Designing a minibinder for a Vibrio parahaemolyticus protein

The target is a putative nucleotidyltransferase substrate binding domain-containing protein from Vibrio parahaemolyticus.

Target sequence: MLENNGHNEKSLNIKKSAIGLLVDIARIYALHKGGGMLSTEERFDFAYDRGLINSTSHQDLIGTYRYVTQLRYSHQLQCLQGGKPVTNAIFPEHFGSFERQHLKDAFRIIRGYQDTLKMKFGS

Starting binder: DDLTLQQMYDLGMQFIAEAVEDNSDDDDDDDIEKEVELAALRLKELFEEAEKKGIKISEFVDKFVSKLVKFISKIYKKSNKEIKEFLND

Predicted starting complex, target first:
Amino acid sequence: MLENNGHNEKSLNIKKSAIGLLVDIARIYALHKGGGMLSTEERFDFAYDRGLINSTSHQDLIGTYRYVTQLRYSHQLQCLQGGKPVTNAIFPEHFGSFERQHLKDAFRIIRGYQDTLKMKFGS
Amino acid sequence: DDLTLQQMYDLGMQFIAEAVEDNSDDDDDDDIEKEVELAALRLKELFEEAEKKGIKISEFVDKFVSKLVKFISKIYKKSNKEIKEFLND
Repeated sequence: MLENNGHNEKSLNIKKSAIGLLVDIARIYALHKGGGMLSTEERFDFAYDRGLINSTSHQDLIGTYRYVTQLRYSHQLQCLQGGKPVTNAIFPEHFGSFERQHLKDAFRIIRGYQDTLKMKFGS
Repeated sequence: DDLTLQQMYDLGMQFIAEAVEDNSDDDDDDDIEKEVELAALRLKELFEEAEKKGIKISEFVDKFVSKLVKFISKIYKKSNKEIKEFLND
């Protein structure tokens, strides 16, 4: 009998806390330059092509988006392989220290671009 | 430049609807629903003001995006708090 993975450990919703925010950042950037319905990566490409974000920002946003998307898929595959409900709830305490630090770095990038949006377009 | 004022408004309303769907885990439904109503109202007011005053699409875009950035800040507030705590571990 496999134990329930619903321990009292802290979880993070990777879709809501990382992927959703990046998708909405991309939507804002594309919309500001008049871009229509595009994929998330195409929206970042469009923003870069139109001069709204520079090369470093483009690389940061694309790379971070690919990382958190892959993390979500890997987590959900593990849920399926373990015969457990498919969720978006990841448990960083179960990660090795190297991967946990990588996740922290991704979140620092995401928060930084959220702050940049507030500074550039906010009140 | 390629989009009309109406098209920008329609995309903004779609933005709000999709962001709610992408972030609906039912924990914050009442708060999110209120923020959706406020954001939609503010976009509608901007659209009507722009039509009435003949505001150029470039002026509408900046104000429009500003309202969407504020909306994003509201709907991700709880998630941002959780991430800040994680980063401080």

Every structure and binding outcome here is computed, and none has been measured.

1. The binder's F15 rests on target D24, R27 and I28, Y76 hydrogen-bonds to target G20 and D24, and F86 nestles among target L12, P92, L103 and F107. Do F15→W, Y76→F and F86→V increase binding, decrease it or leave it unchanged? Predicted binding decreases sharply, and no reliable complex emerges. Losing the tyrosine hydroxyl or shrinking the buried ring could each contribute.

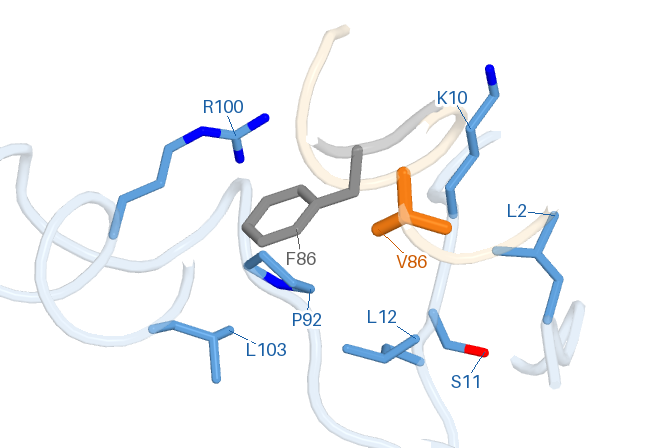
F86→V near target L12, P92 and L103, with the old side chain gray, the new one orange and target residues blue. Throughout, dashed lines are the polar contacts of just the one model drawn; a bond that most other predictions lack is treated as absent in the text.

2. Is F15→N with D89→E a gain-of-binding variant, given that D89's backbone hydrogen-bonds to target K104? No, it is predicted to lose binding. E89 keeps that bond, but N15 finds no lasting partner, and binder E18 loses its salt bridge to target R27. The missing ring probably loosens the first helix.

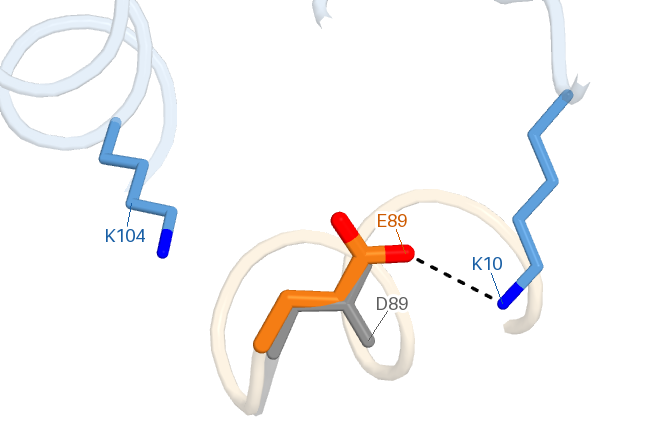
D89→E beside target K10 and K104.

3. Binder D62 hydrogen-bonds to target H32, while V65 lies against target H32 and F121. Which way does binding move with D62→W and V65→N? Steeply downward in the prediction, with no dependable placement of the binder. Tryptophan may crowd the histidine, and asparagine is a poor chemical match for a greasy patch.

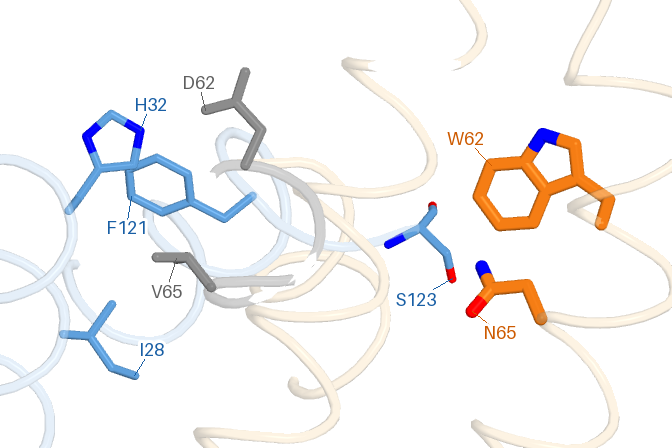
D62→W and V65→N, overlaid on the starting pose, near target H32 and F121.

4. Binder L68 grazes target I28 and L31, and V69 sits on target I28 and K118. Could L68→F and V69→M give a tighter hold? No, the modelled hold is much looser. Both new residues reach I28, and M69 adds target L117, but binder F15 loses I28. Enlarging two neighbors at once may overfill this spot.

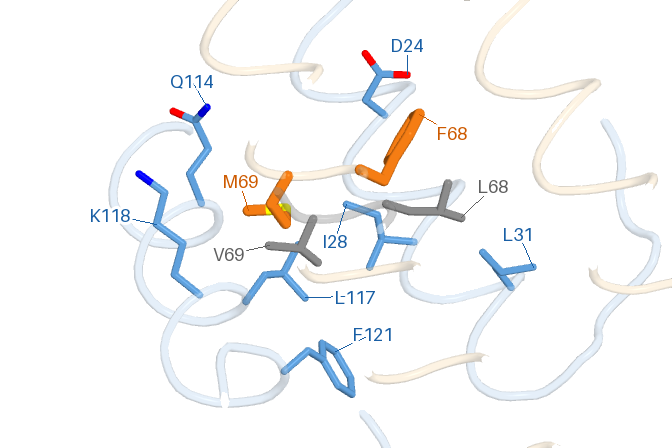
L68→F and V69→M around target I28, L117 and K118.

5. Consider F15→K, replacing the ring by target R27, with L87→M, whose leucine leans on target K104 and R108. Does the pair raise, lower or preserve binding? It lowers predicted binding greatly. M87 settles against target F107, R108 and R111, but K15 makes no stable contact, and binder D22 loses its salt bridge to R27. Lysine is plausibly unwelcome beside that arginine.

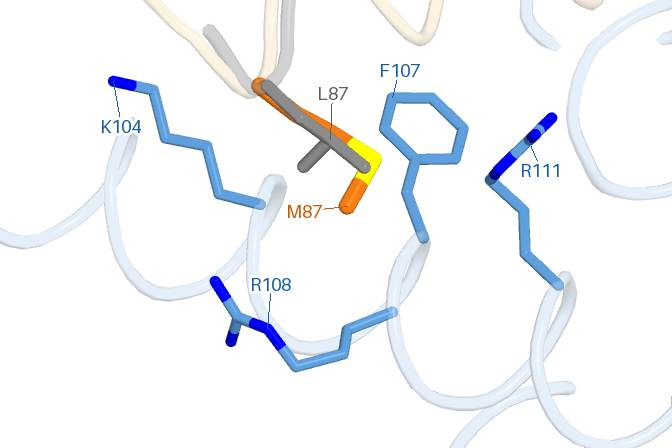
L87→M among target K104, F107, R108 and R111.

6. If D62→E and Y76→P replaced the residues bonding to target H32 and D24, would the complex be more or less stable? Far less stable, by prediction, with no convincing bound arrangement. Proline cannot donate a hydrogen bond to D24 and probably distorts the binder's third helix.

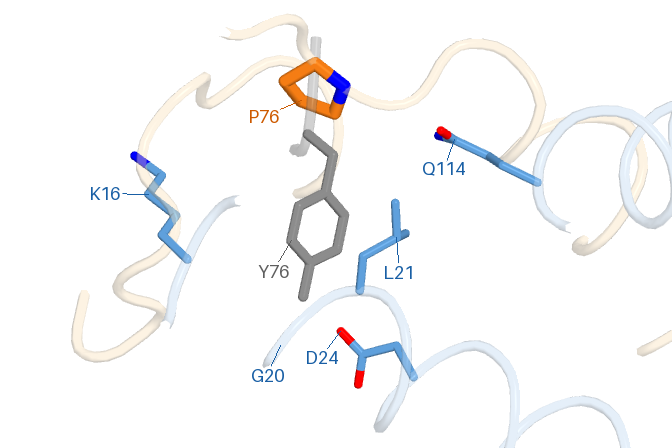
Y76→P, overlaid on the starting pose, near target G20, L21 and D24.

7. Binder I75 only brushes target D24, F86 fills the pocket by target L103, and D89 bonds to target K104. How would you classify I75→A, F86→L and D89→P? Computed binding is strongly decreased, and the binder has no trustworthy position. Leucine may underfill the pocket, though the other mutations cloud that reading.

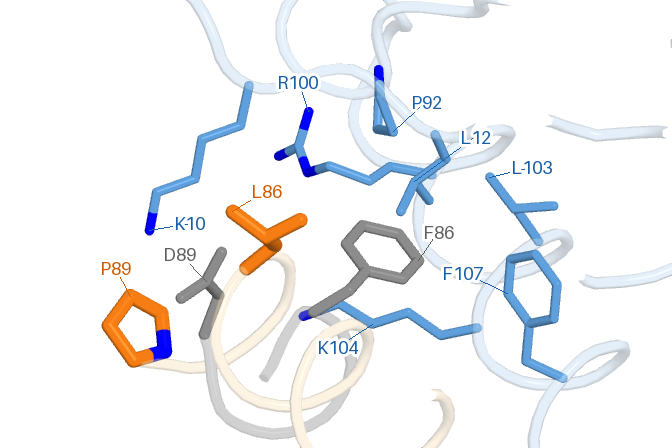
F86→L and D89→P, overlaid on the starting pose, near target L103, K104 and F107.

8. Do E18→R, at the salt bridge to target R27, and F86→P, in the pocket by target F107, count as a gain of binding? No, the predicted loss is large, and docking becomes uncertain. Arginine would face a like charge, while proline removes the ring and likely strains the helix.

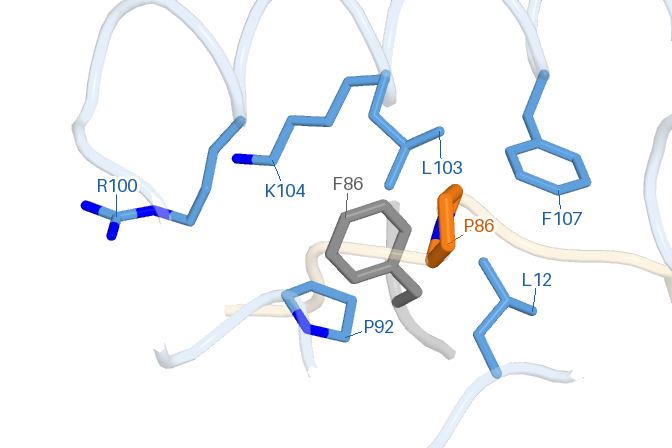
F86→P near target L12, P92, L103 and F107.

9. Binder E18 pairs with target R27, D25 has no regular partner, and L87 touches target K104 and R108. Where do E18→Q, D25→E and L87→Y take binding? A long way down, the prediction says. E25 hydrogen-bonds to target N88 and Y87 adds target F107, but Q18 hardly reaches R27. The lost salt bridge may outweigh those additions.

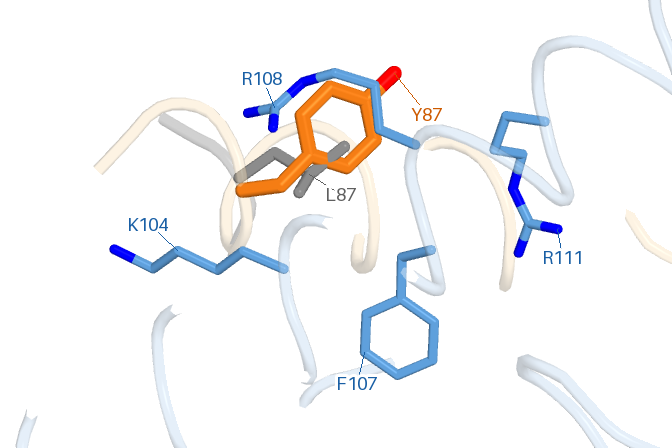
L87→Y against target K104, F107 and R108.

10. Binder D22 forms a salt bridge with target R27 despite lying near target D24, and V65 covers target H32 and F121. Might D22→W and V65→Q tighten the hold? No, the expected hold is far weaker, with no credible complex. Giving up a charge pair and making a nonpolar contact polar could both hurt.

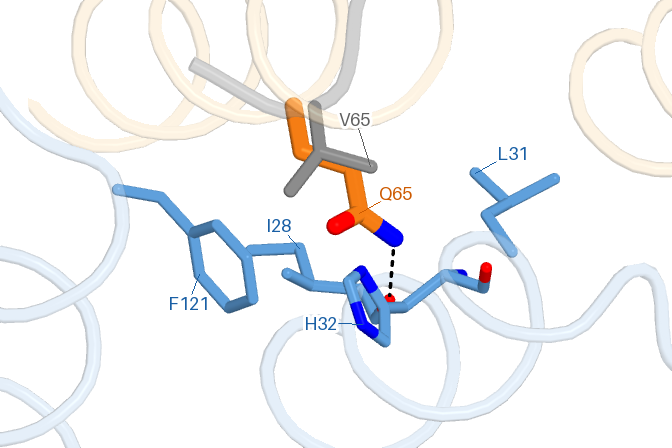
V65→Q near target I28, L31, H32 and F121.

11. Take S58→R, where the serine has no consistent target contact, and Y76→Q, where the ring lies over target G20, L21 and D24. Is binding raised, lowered or preserved? Predicted binding is raised, and this variant becomes the current lead. Q76 touches L21 and hydrogen-bonds to target D24 and Q114, while binder E18 gains a salt bridge to target R43. Since R58 sits near the like-charged target K33, the flexible donor at 76 seems the likelier help.

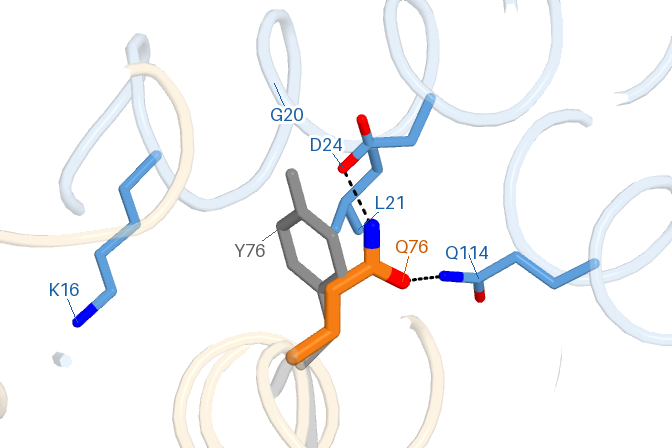
Y76→Q among target L21, D24 and Q114.

12. In the current lead, S73 skims target K118, and E82 touches target L12 and hydrogen-bonds to target N13 and S17. Would S73→W and E82→S make the complex more or less stable? Less stable, as modelled. W73 lies against target Q114 and K118, but S82 loses both hydrogen bonds, probably because it is too short.

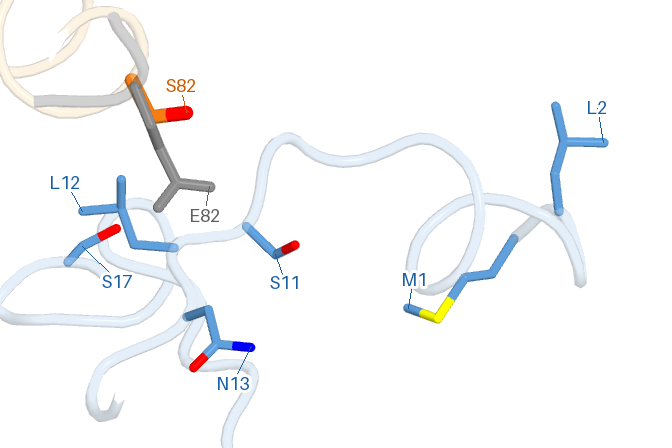
E82→S near target L12, N13 and S17.

13. Binder Q14 contacts target M37, S79 contacts target S17, and F86 occupies its pocket. Is binding increased, decreased or unchanged by Q14→N, S79→N and F86→E? It is predicted to decrease heavily, leaving no clear binding mode. Burying a carboxylate among nonpolar side chains is a likely cost.

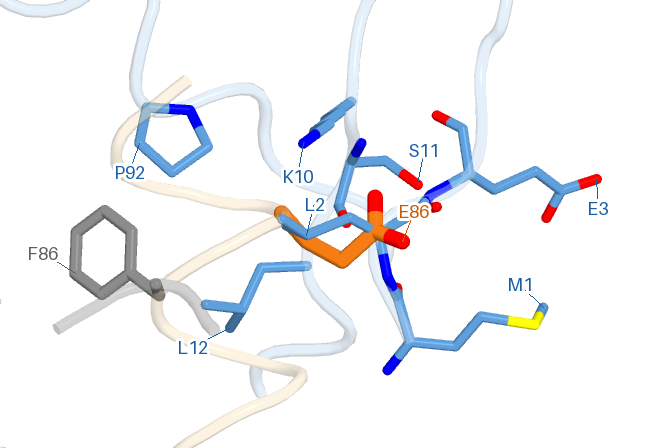
F86→E, overlaid on the current lead's pose, near target L12 and P92.

14. The current lead's F15 meets target R27, I28 and L31, D62 bonds to target H32, and L87 meets target K104, F107 and R108. Should F15→L, D62→P and L87→Y be called a gain? No, computed binding falls drastically, and the binder's placement is unresolved. Proline within a helix is suspect, but all three positions have also figured in earlier losses.

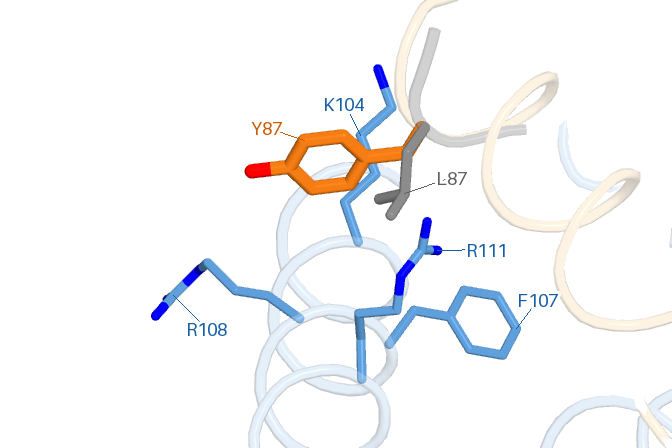
L87→Y beside target K104, F107, R108 and R111.

15. Binder R42 makes no persistent target contact, while I83 rests on target S17, F107 and R111. In which direction do R42→K and I83→T move binding? Sharply downward, in the model. K42 stays unengaged and T83 hydrogen-bonds to R111, but the binder shifts, and its first helix loses contacts with target L31 and G34. Threonine may be too small and polar to secure this end.

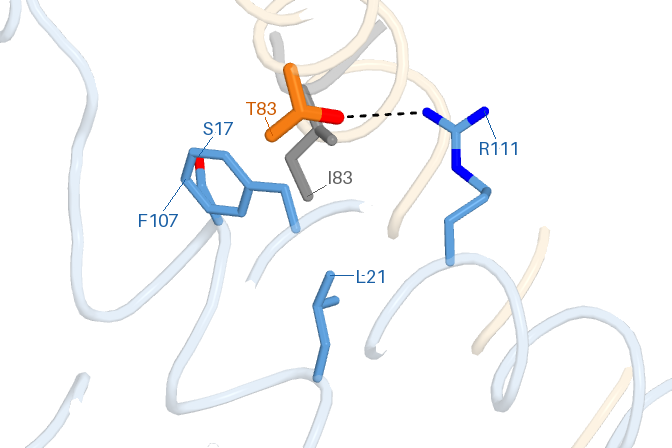
I83→T near target S17, F107 and R111.

16. Could Q14→I, at the contact with target M37, and K70→Y, which has no fixed target partner, strengthen the grip? No, the predicted grip is much looser, and no well-defined complex forms. The old contacts do little to explain this.

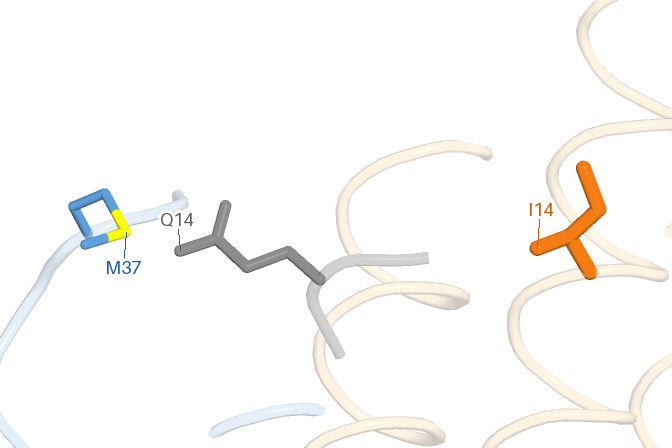
Q14→I, overlaid on the current lead's pose, beside target M37.

17. Binder S66 hydrogen-bonds to the backbone of target F121, and Q76 to target D24 and Q114. Do S66→A and Q76→R raise, lower or preserve binding? They raise predicted binding, and both carry forward into the current lead. A66 nestles against target G122, while R76 keeps target L21 and forms a salt bridge with D24. That charge pair plausibly repays the lost hydrogen bonds, though alanine may also help by favoring the helix.

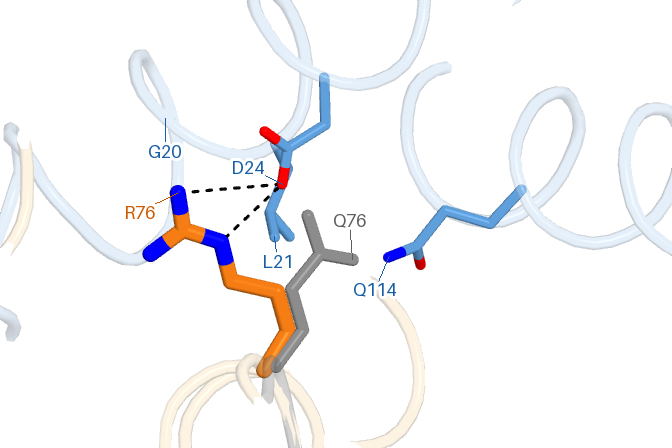
Q76→R near target L21, D24 and Q114.

18. Binder Q14 now just grazes target G36, L38 and R43, A19 brushes target R27, and L68 touches target L31. With Q14→R, A19→V and L68→F, would the complex be more or less stable? More stable, by prediction, and all three are kept. R14 hydrogen-bonds to the G36 backbone despite the nearby positive R43, V19 presses on R27, and F68 spans target R27, I28 and L31. L68→F fared badly alongside V69→M, so its value may depend on its neighbors.

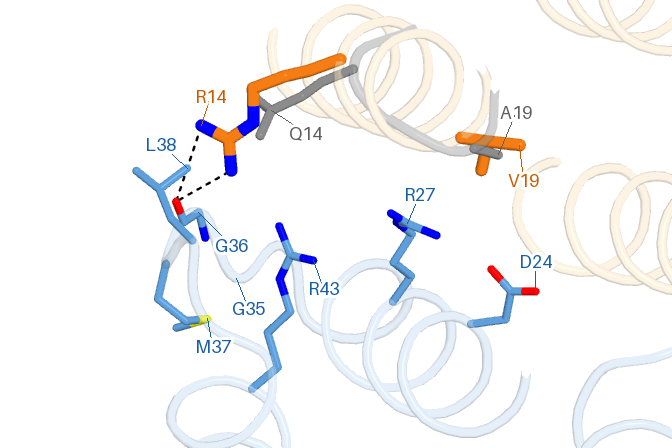
Q14→R and A19→V near target R27, G36 and R43.

Variant 18 is the best overall, with far better predicted binding than the start. It carries Q14→R, A19→V, S58→R, S66→A, L68→F and Y76→R.

Final binder: DDLTLQQMYDLGMRFIAEVVEDNSDDDDDDDIEKEVELAALRLKELFEEAEKKGIKIREFVDKFVAKFVKFISKIRKKSNKEIKEFLND

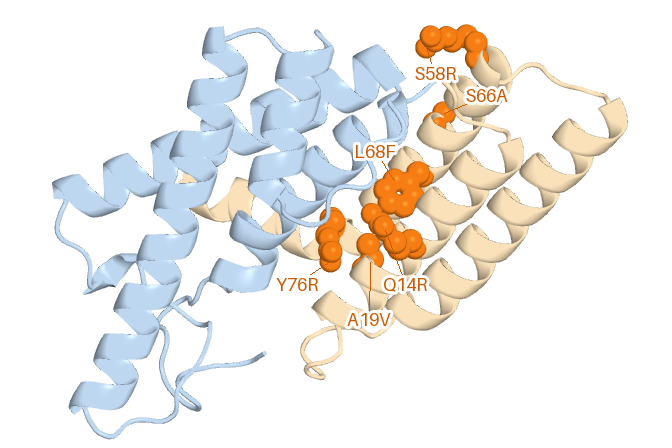
The final complex, with the target pale blue, the binder pale orange and side chains that differ from the start as orange spheres.

So what does this target want? Mutations always came in groups, so individual preferences are inferences. The predictions favor nonpolar packing around target I28, L31 and H32, supplied by binder F15, V65, F68 and V69. They favor a second nonpolar patch around target F107, with binder I83 and L87 flanking the F86 ring. Every variant replacing F15 or F86 did worse.

Among polar contacts, the predictions favor acids at binder 18 and 22 facing target R27, and a long hydrogen-bond donor at 76, preferably arginine, facing target D24. They also favor keeping binder D62 near target H32 and E82 reaching target N13 and S17. They disfavor prolines in the contacting helices, polar replacements at binder 15, 65, 83 and 86, and enlarging 68 and 69 together.